# A nanobody against an archaeal TrmB-domain protein

The target is a protein from a Thermoprotei archaeon that contains the N-terminal domain of the TrmB transcription regulators.

Target sequence: MARSGEIPREHFRKMIEDGKVVRTPAGGQVIIYRVWDLLKRNAMTAEAIANALGVRKKTVYNAIAHLKQRKGLKILRYYNKEDGQFYYYLEEEEK

Starting nanobody (VHH): DVQLQASGGGSVQAGGSLRLSCVASQNIDSFFFMGWYRQVPGSQRERVALILDDSADYAGSVEGRFTISRDNAKNSIYLQMNNLKPEDSAVYYCRAYRRRSYWGQGTQVTVSS

Predicted complex (target, then binder):
Amino acid sequence: MARSGEIPREHFRKMIEDGKVVRTPAGGQVIIYRVWDLLKRNAMTAEAIANALGVRKKTVYNAIAHLKQRKGLKILRYYNKEDGQFYYYLEEEEK
Amino acid sequence: DVQLQASGGGSVQAGGSLRLSCVASQNIDSFFFMGWYRQVPGSQRERVALILDDSADYAGSVEGRFTISRDNAKNSIYLQMNNLKPEDSAVYYCRAYRRRSYWGQGTQVTVSS
């Protein structure tokens, strides 16, 4: 049994060949677009965003900060009194 | 405000090529992303390609055949469409996003068998 988080290189190459793993692109541009895409459809907690993208919450916080500070998006955080959680909300300008 | 002008559509035989252009009324550096979408009557617009900084993303059905690019000096993005197929026939729209979407007028692409 392999240790958690470690797979022998030769075994992993076979997993690639068999389609059991997928290559993911590197880079923050993909993450910030995906966060935008999620918030375009729903207000979401950082945990929900992290789960949807398969990333840690720190990555979500960094992406949201980047979108606000570097890309000029208006992303607001609201406290939901009914469930006690903070939700991010993308506010768009009206046409 | 932001205006986008798409052009370059036309009719072509299958296997042919076309190049679409989209000119923006302001610096394209200011947009979060720009991209190309297409629509056939009765369907929703679908993403074809987008460009965000130095990264491009493509729909699977066009990957390897289409290339998005930009020219900041001309405030333009382009879509080079090679090896065109009849299923690529659609009205193509340019999109730019900054705090909301801006859409260009469509340009028709028709690919005959």

The site has a helical face, where target I32, Y33, W36 and L67 offer nonpolar surface, with Q29, K40 and K71 at the edges. Alongside lie a loop carrying L73 and K74 and a charged tail, E91 to K95. The nanobody meets the helices with CDR1 and CDR2, while CDR3 reaches the tail. Numbering is sequential along each chain rather than by an antibody scheme.

Every structure here, and every gain or loss in binding, is computed rather than measured. Each mutant is built from the best design so far, the baseline, and compared with it. All mutations are in the binder.

## Across the helical face and tail

The first mutant combines L50N and R99F. Binder L50 rests against target Y33. Binder R99 makes a salt bridge and a backbone hydrogen bond with target E93, and lies along K74 despite their shared charge. The short version: likely much worse binding. No reliable pose emerges, so the new contacts are unknown. One mutation removes a nonpolar contact and the other a charge pair, and either could be responsible.

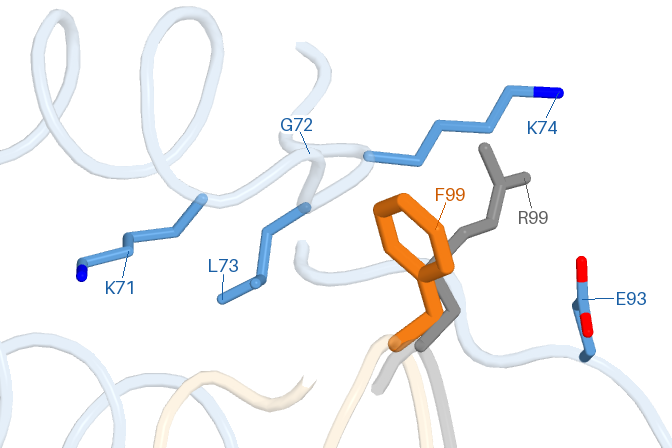
R99F near target K74 and E93, with the mutant laid onto the baseline pose (old side chain gray, new one orange, target residues blue). The close-ups each come from a single predicted structure, whose polar contacts are dashed; the description keeps to bonds found in a majority of the models.

Next come Y97N and R99T. Binder Y97 packs against and hydrogen-bonds to target W36 and E92, while R99 pairs with E93. This mutant is expected to bind far more weakly than the baseline. Its placement is uncertain. Both replacements are short and neutral, probably unable to cover the tryptophan or reach the glutamate.

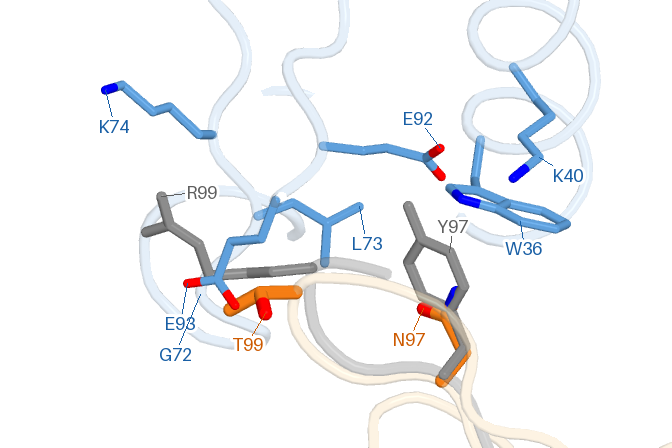
Y97N and R99T overlaid on the baseline pose, near target W36, E92 and E93.

L52F and S55D both alter CDR2. Binder L52 nestles among target Q29, I32 and Y33, and S55 only grazes Q29. The model says the pair weakens the interface. It cannot place the mutant with confidence. Phenylalanine may crowd the leucine's space, or aspartate may be unwelcome next door.

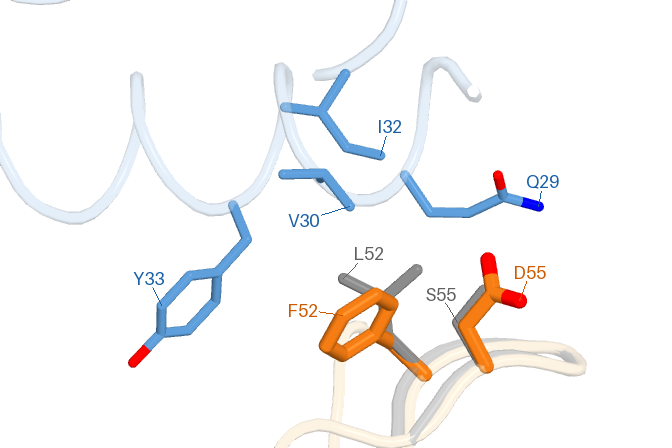
L52F and S55D superimposed on the baseline pose, beside target Q29, V30, I32 and Y33.

F32M and R99K each stay within a chemical family. Binder F32 sits among target I32, W36, L67, K71 and L73, and R99 bridges to E93. The predicted affinity class: severely compromised. No dependable pose is found. Methionine lacks the flat ring and lysine the broad guanidinium group, so shape may matter at one or both positions.

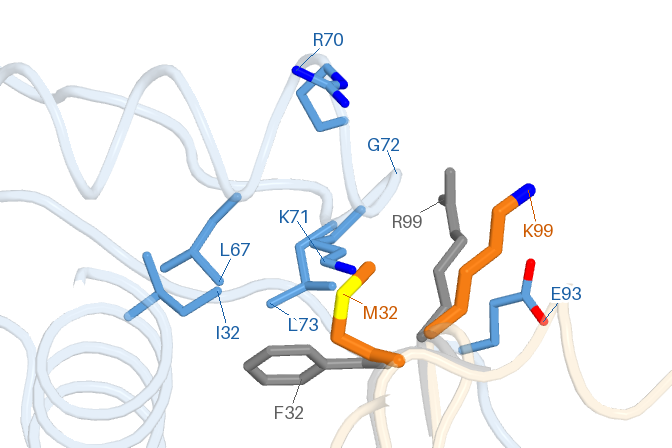
F32M and R99K on the baseline pose, with target I32, L67, K71, L73 and E93.

D53Q arrives with Y102A. Binder D53 forms a salt bridge with target K71, whereas Y102 just brushes E93. Together they likely make a much looser binder. The pose is unresolved. Losing the charge opposite K71 is a plausible cause, though removing the tyrosine ring could also unsettle CDR3.

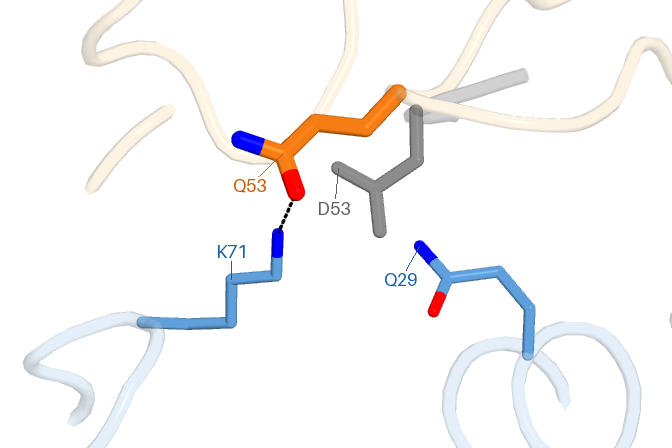
D53Q with target Q29 and K71.

## CDR1 and its surroundings

In the mutant with S30D and F32P, binder S30 has no persistent target contact to start with, while F32 lies against target W36 and its neighbors. Introduced into this binder, the pair is a major predicted setback. The model settles on no convincing arrangement. Proline removes the aromatic ring and restricts the backbone, which could distort CDR1, but the added aspartate may contribute.

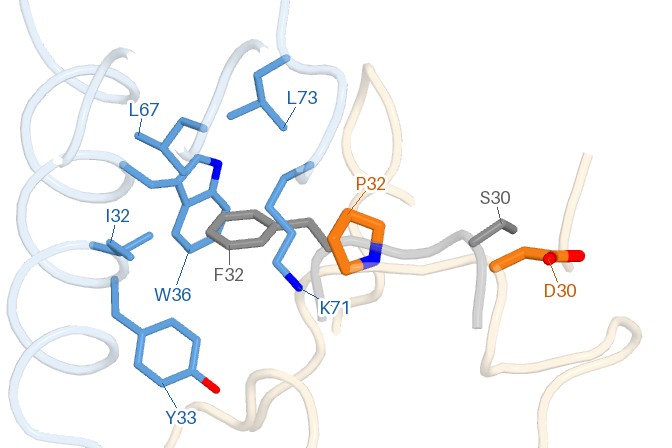
S30D and F32P, with target I32, Y33, W36, L67, K71 and L73.

F31L changes a single binder residue, one with no lasting hold on the target. The short version for F31L: likely far worse binding. There is no trustworthy pose, and the contacts do not explain the loss. Perhaps F31 supports the loop that presents F32 and F33.

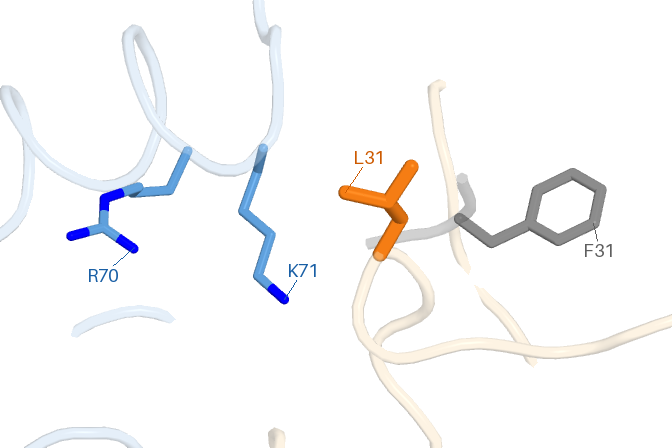
F31L near target R70 and K71.

## CDR3 along the tail and K40

R99Y and R100Q replace adjacent arginines. Binder R99 pairs with target E93, and R100 lies against E93 and K95. The double mutant is predicted to show much weaker binding than the baseline. It has no well-defined pose. Removing both positive charges probably reduces attraction to the glutamate-rich tail.

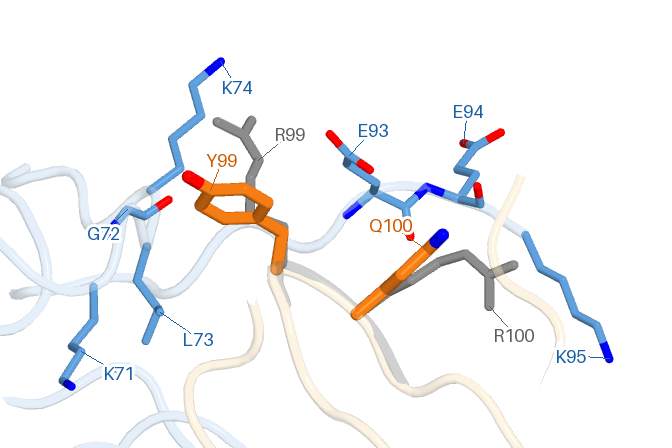
R99Y and R100Q laid onto the baseline pose, beside target K74 and E93 to K95.

R100Q now stands alone, changing the residue that leans on target E93 and K95. The model says R100Q weakens the interface, though less than the double mutation does. Placement is again uncertain. Even without a salt bridge, the arginine's length or charge seems useful here, and the comparison suggests that R99Y carries its own cost.

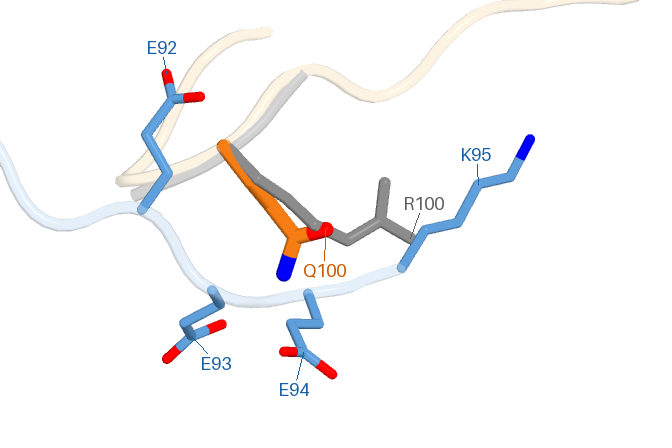
R100Q overlaid on the baseline pose, along target E92 to K95.

The next mutant pairs S55N with Y97G. Binder S55 skims target Q29, while Y97 packs and hydrogen-bonds with W36 and E92. Its expected affinity class: heavily compromised. No credible complex results. Glycine removes the whole ring and loosens the backbone, making it the likelier cause, although this mutant cannot separate the two.

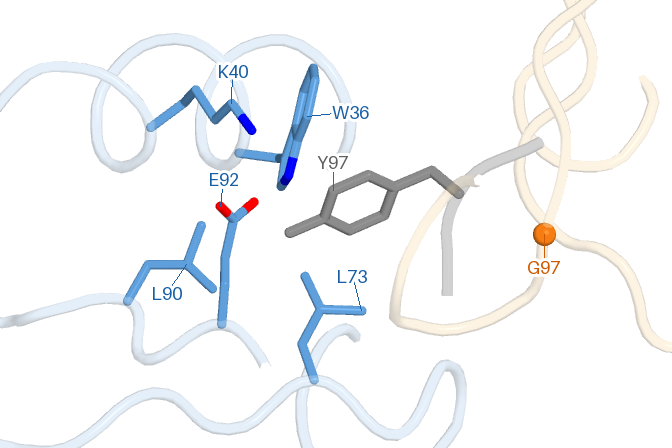
Y97G on the baseline pose, among target W36, K40, L73, L90 and E92.

R99G, by itself, removes the side chain that lies along target K74 and bridges to E93. It likely makes the nanobody a far looser binder. With no reliable pose the details are unknown, but the loss belongs to position 99. Mutants carrying F, T, K or Y here also fare badly, all alongside other mutations, which is consistent with a need for arginine's reach and charged head.

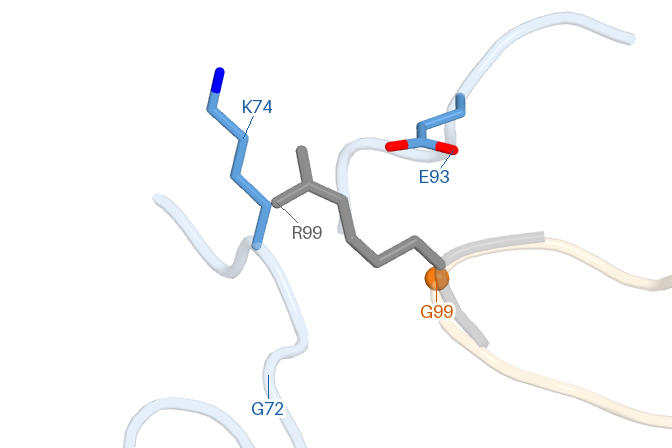
R99G superimposed on the baseline pose, near target G72, K74 and E93.

S101D and Y102F change the end of CDR3, where binder S101 lightly touches target K40 and Y102 grazes E93. Introduced together, they are a predicted improvement for binding. D101 forms a salt bridge with K40, although it also comes near the like-charged E92. F102 makes no steady contact, and binder Y97 loses its hydrogen bond to target W36. The new charge pair is the most plausible benefit, but neither mutation is tested alone. Both enter the baseline.

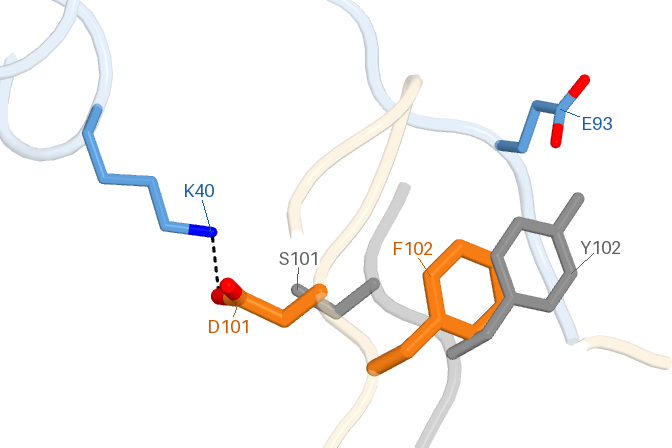
S101D and Y102F with target K40 and E93.

## CDR2 around Q29 and V30

S55Y is combined with R98K. In this baseline, binder S55 makes only glancing contact with target A26 and V30, as R98 does with E93. The short version: likely better binding. Y55 packs against Q29 and V30, while K98 remains marginal at E93. The ring probably covers surface that serine leaves open, though a contribution from R98K cannot be excluded. Both are carried forward.

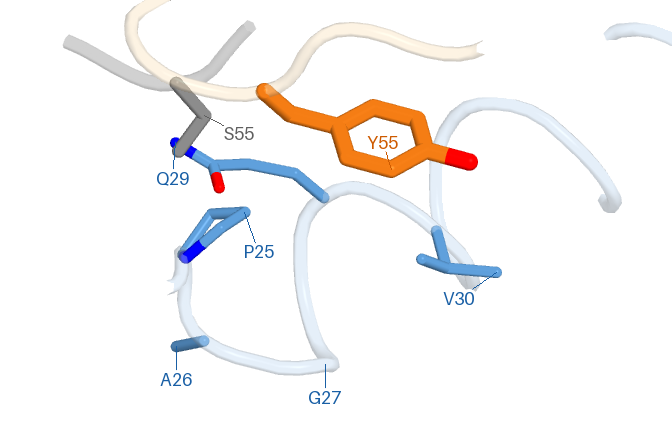
S55Y beside target P25, A26, G27, Q29 and V30.

Y55W alone replaces the ring resting on target Q29 and V30. This variant is predicted to bind more strongly than the baseline. W55 keeps those contacts and extends to Y33, and neighboring binder D54 gains a hydrogen bond to Q29. The larger indole appears to cover more of the helix and may help position CDR2. W55 joins the baseline.

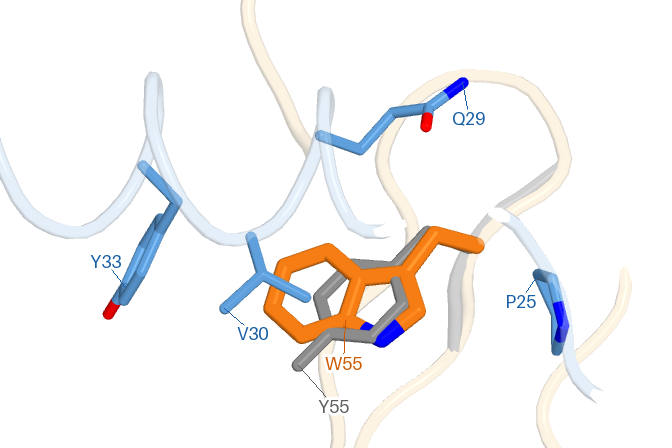
Y55W with target P25, Q29, V30 and Y33.

D53T is a single mutation of the aspartate paired with target K71. The model says it greatly weakens the interface. T53 makes a backbone hydrogen bond to target Q29, but the salt bridge disappears, as does the bond from binder D54 to Q29. Binder Y97 regains its hydrogen bond to W36, apparently too little to compensate. As the D53Q mutant also suggests, a neutral polar group seems a poor substitute for negative charge here.

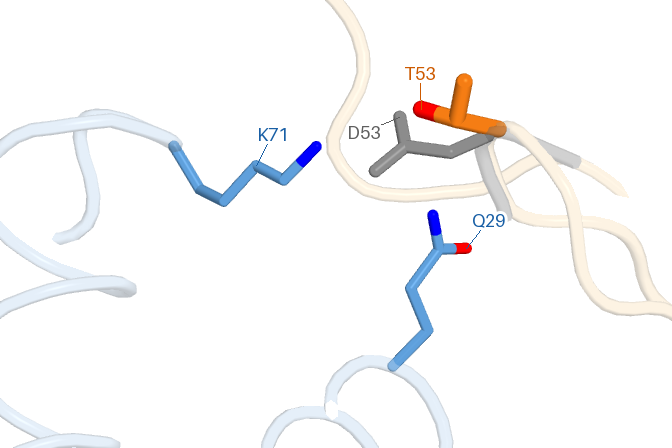
D53T with target Q29 and K71.

W55D and Y97F come together. Binder W55 covers target Q29, V30 and Y33, while Y97 packs against W36 and E92 and hydrogen-bonds to E92. The predicted affinity class: strongly compromised. D55 contacts A26 and Q29 and hydrogen-bonds to the A26 backbone, while binder D54 loses its bond to Q29. F97 packs against W36, L73 and E92 but has no hydroxyl to offer the glutamate. Lost aromatic coverage and lost hydrogen bonds could both matter.

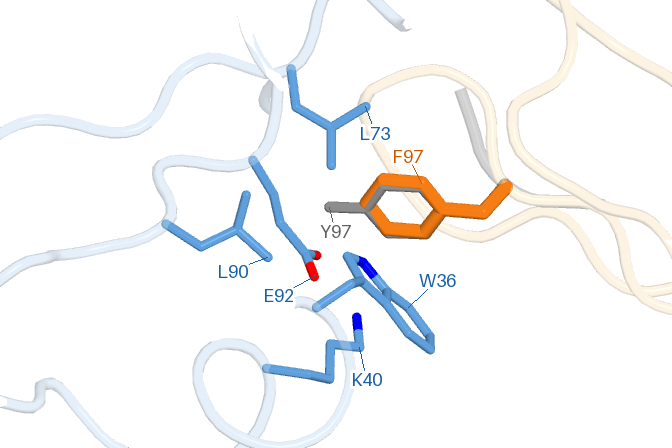
Y97F among target W36, K40, L73, L90 and E92, with the baseline binder laid onto the new pose.

W55D on its own replaces the indole over target Q29, V30 and Y33. It likely makes a looser binder than the baseline. D55 only brushes P25, A26 and V30, the D54 hydrogen bond to Q29 is lost, and binder Y97 picks up contact with L73. A small charged side chain probably cannot cover this partly nonpolar patch. The drop is smaller than with Y97F included, suggesting that the tyrosine hydroxyl is valuable, at least in this background.

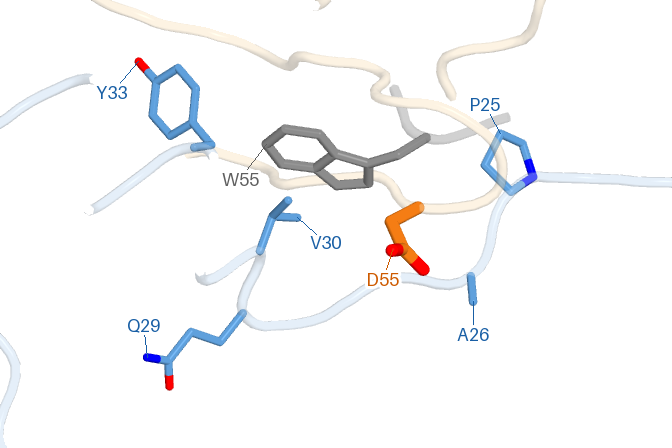
W55D near target P25, A26, Q29, V30 and Y33.

## What this target wants from a binder

The best design carries S55W, R98K, S101D and Y102F. It is predicted to bind far better than the starting nanobody, with a confidently modelled interface.

Final sequence: DVQLQASGGGSVQAGGSLRLSCVASQNIDSFFFMGWYRQVPGSQRERVALILDDWADYAGSVEGRFTISRDNAKNSIYLQMNNLKPEDSAVYYCRAYKRRDFWGQGTQVTVSS

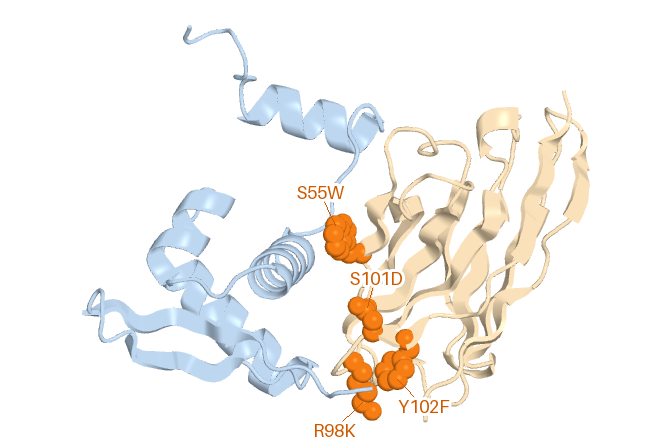
The final complex, target in pale blue and binder in pale orange, with side chains that differ from the start as orange spheres.

The predictions favor a nonpolar center. Binder F32 lies among target I32, W36, L67, K71 and L73, while F33, L50 and L52 cover Y33 and its neighbors. Mutations at 32, 50 and 52 only appear in pairs, and F33 is untested, so their individual needs are less certain. Position 55 favors a large aromatic over target Q29, V30 and Y33, with tryptophan ahead of tyrosine. Position 97 appears to want both a ring for W36 and a hydroxyl for E92.

Around that center, the predictions favor matched charges: binder D53 opposite target K71, R99 opposite E93, R100 along the tail, and probably D101 opposite K40. They argue against neutralizing D53 or either arginine, putting aspartate at 55, or replacing F31 with leucine, even though F31 has no steady contact with the target.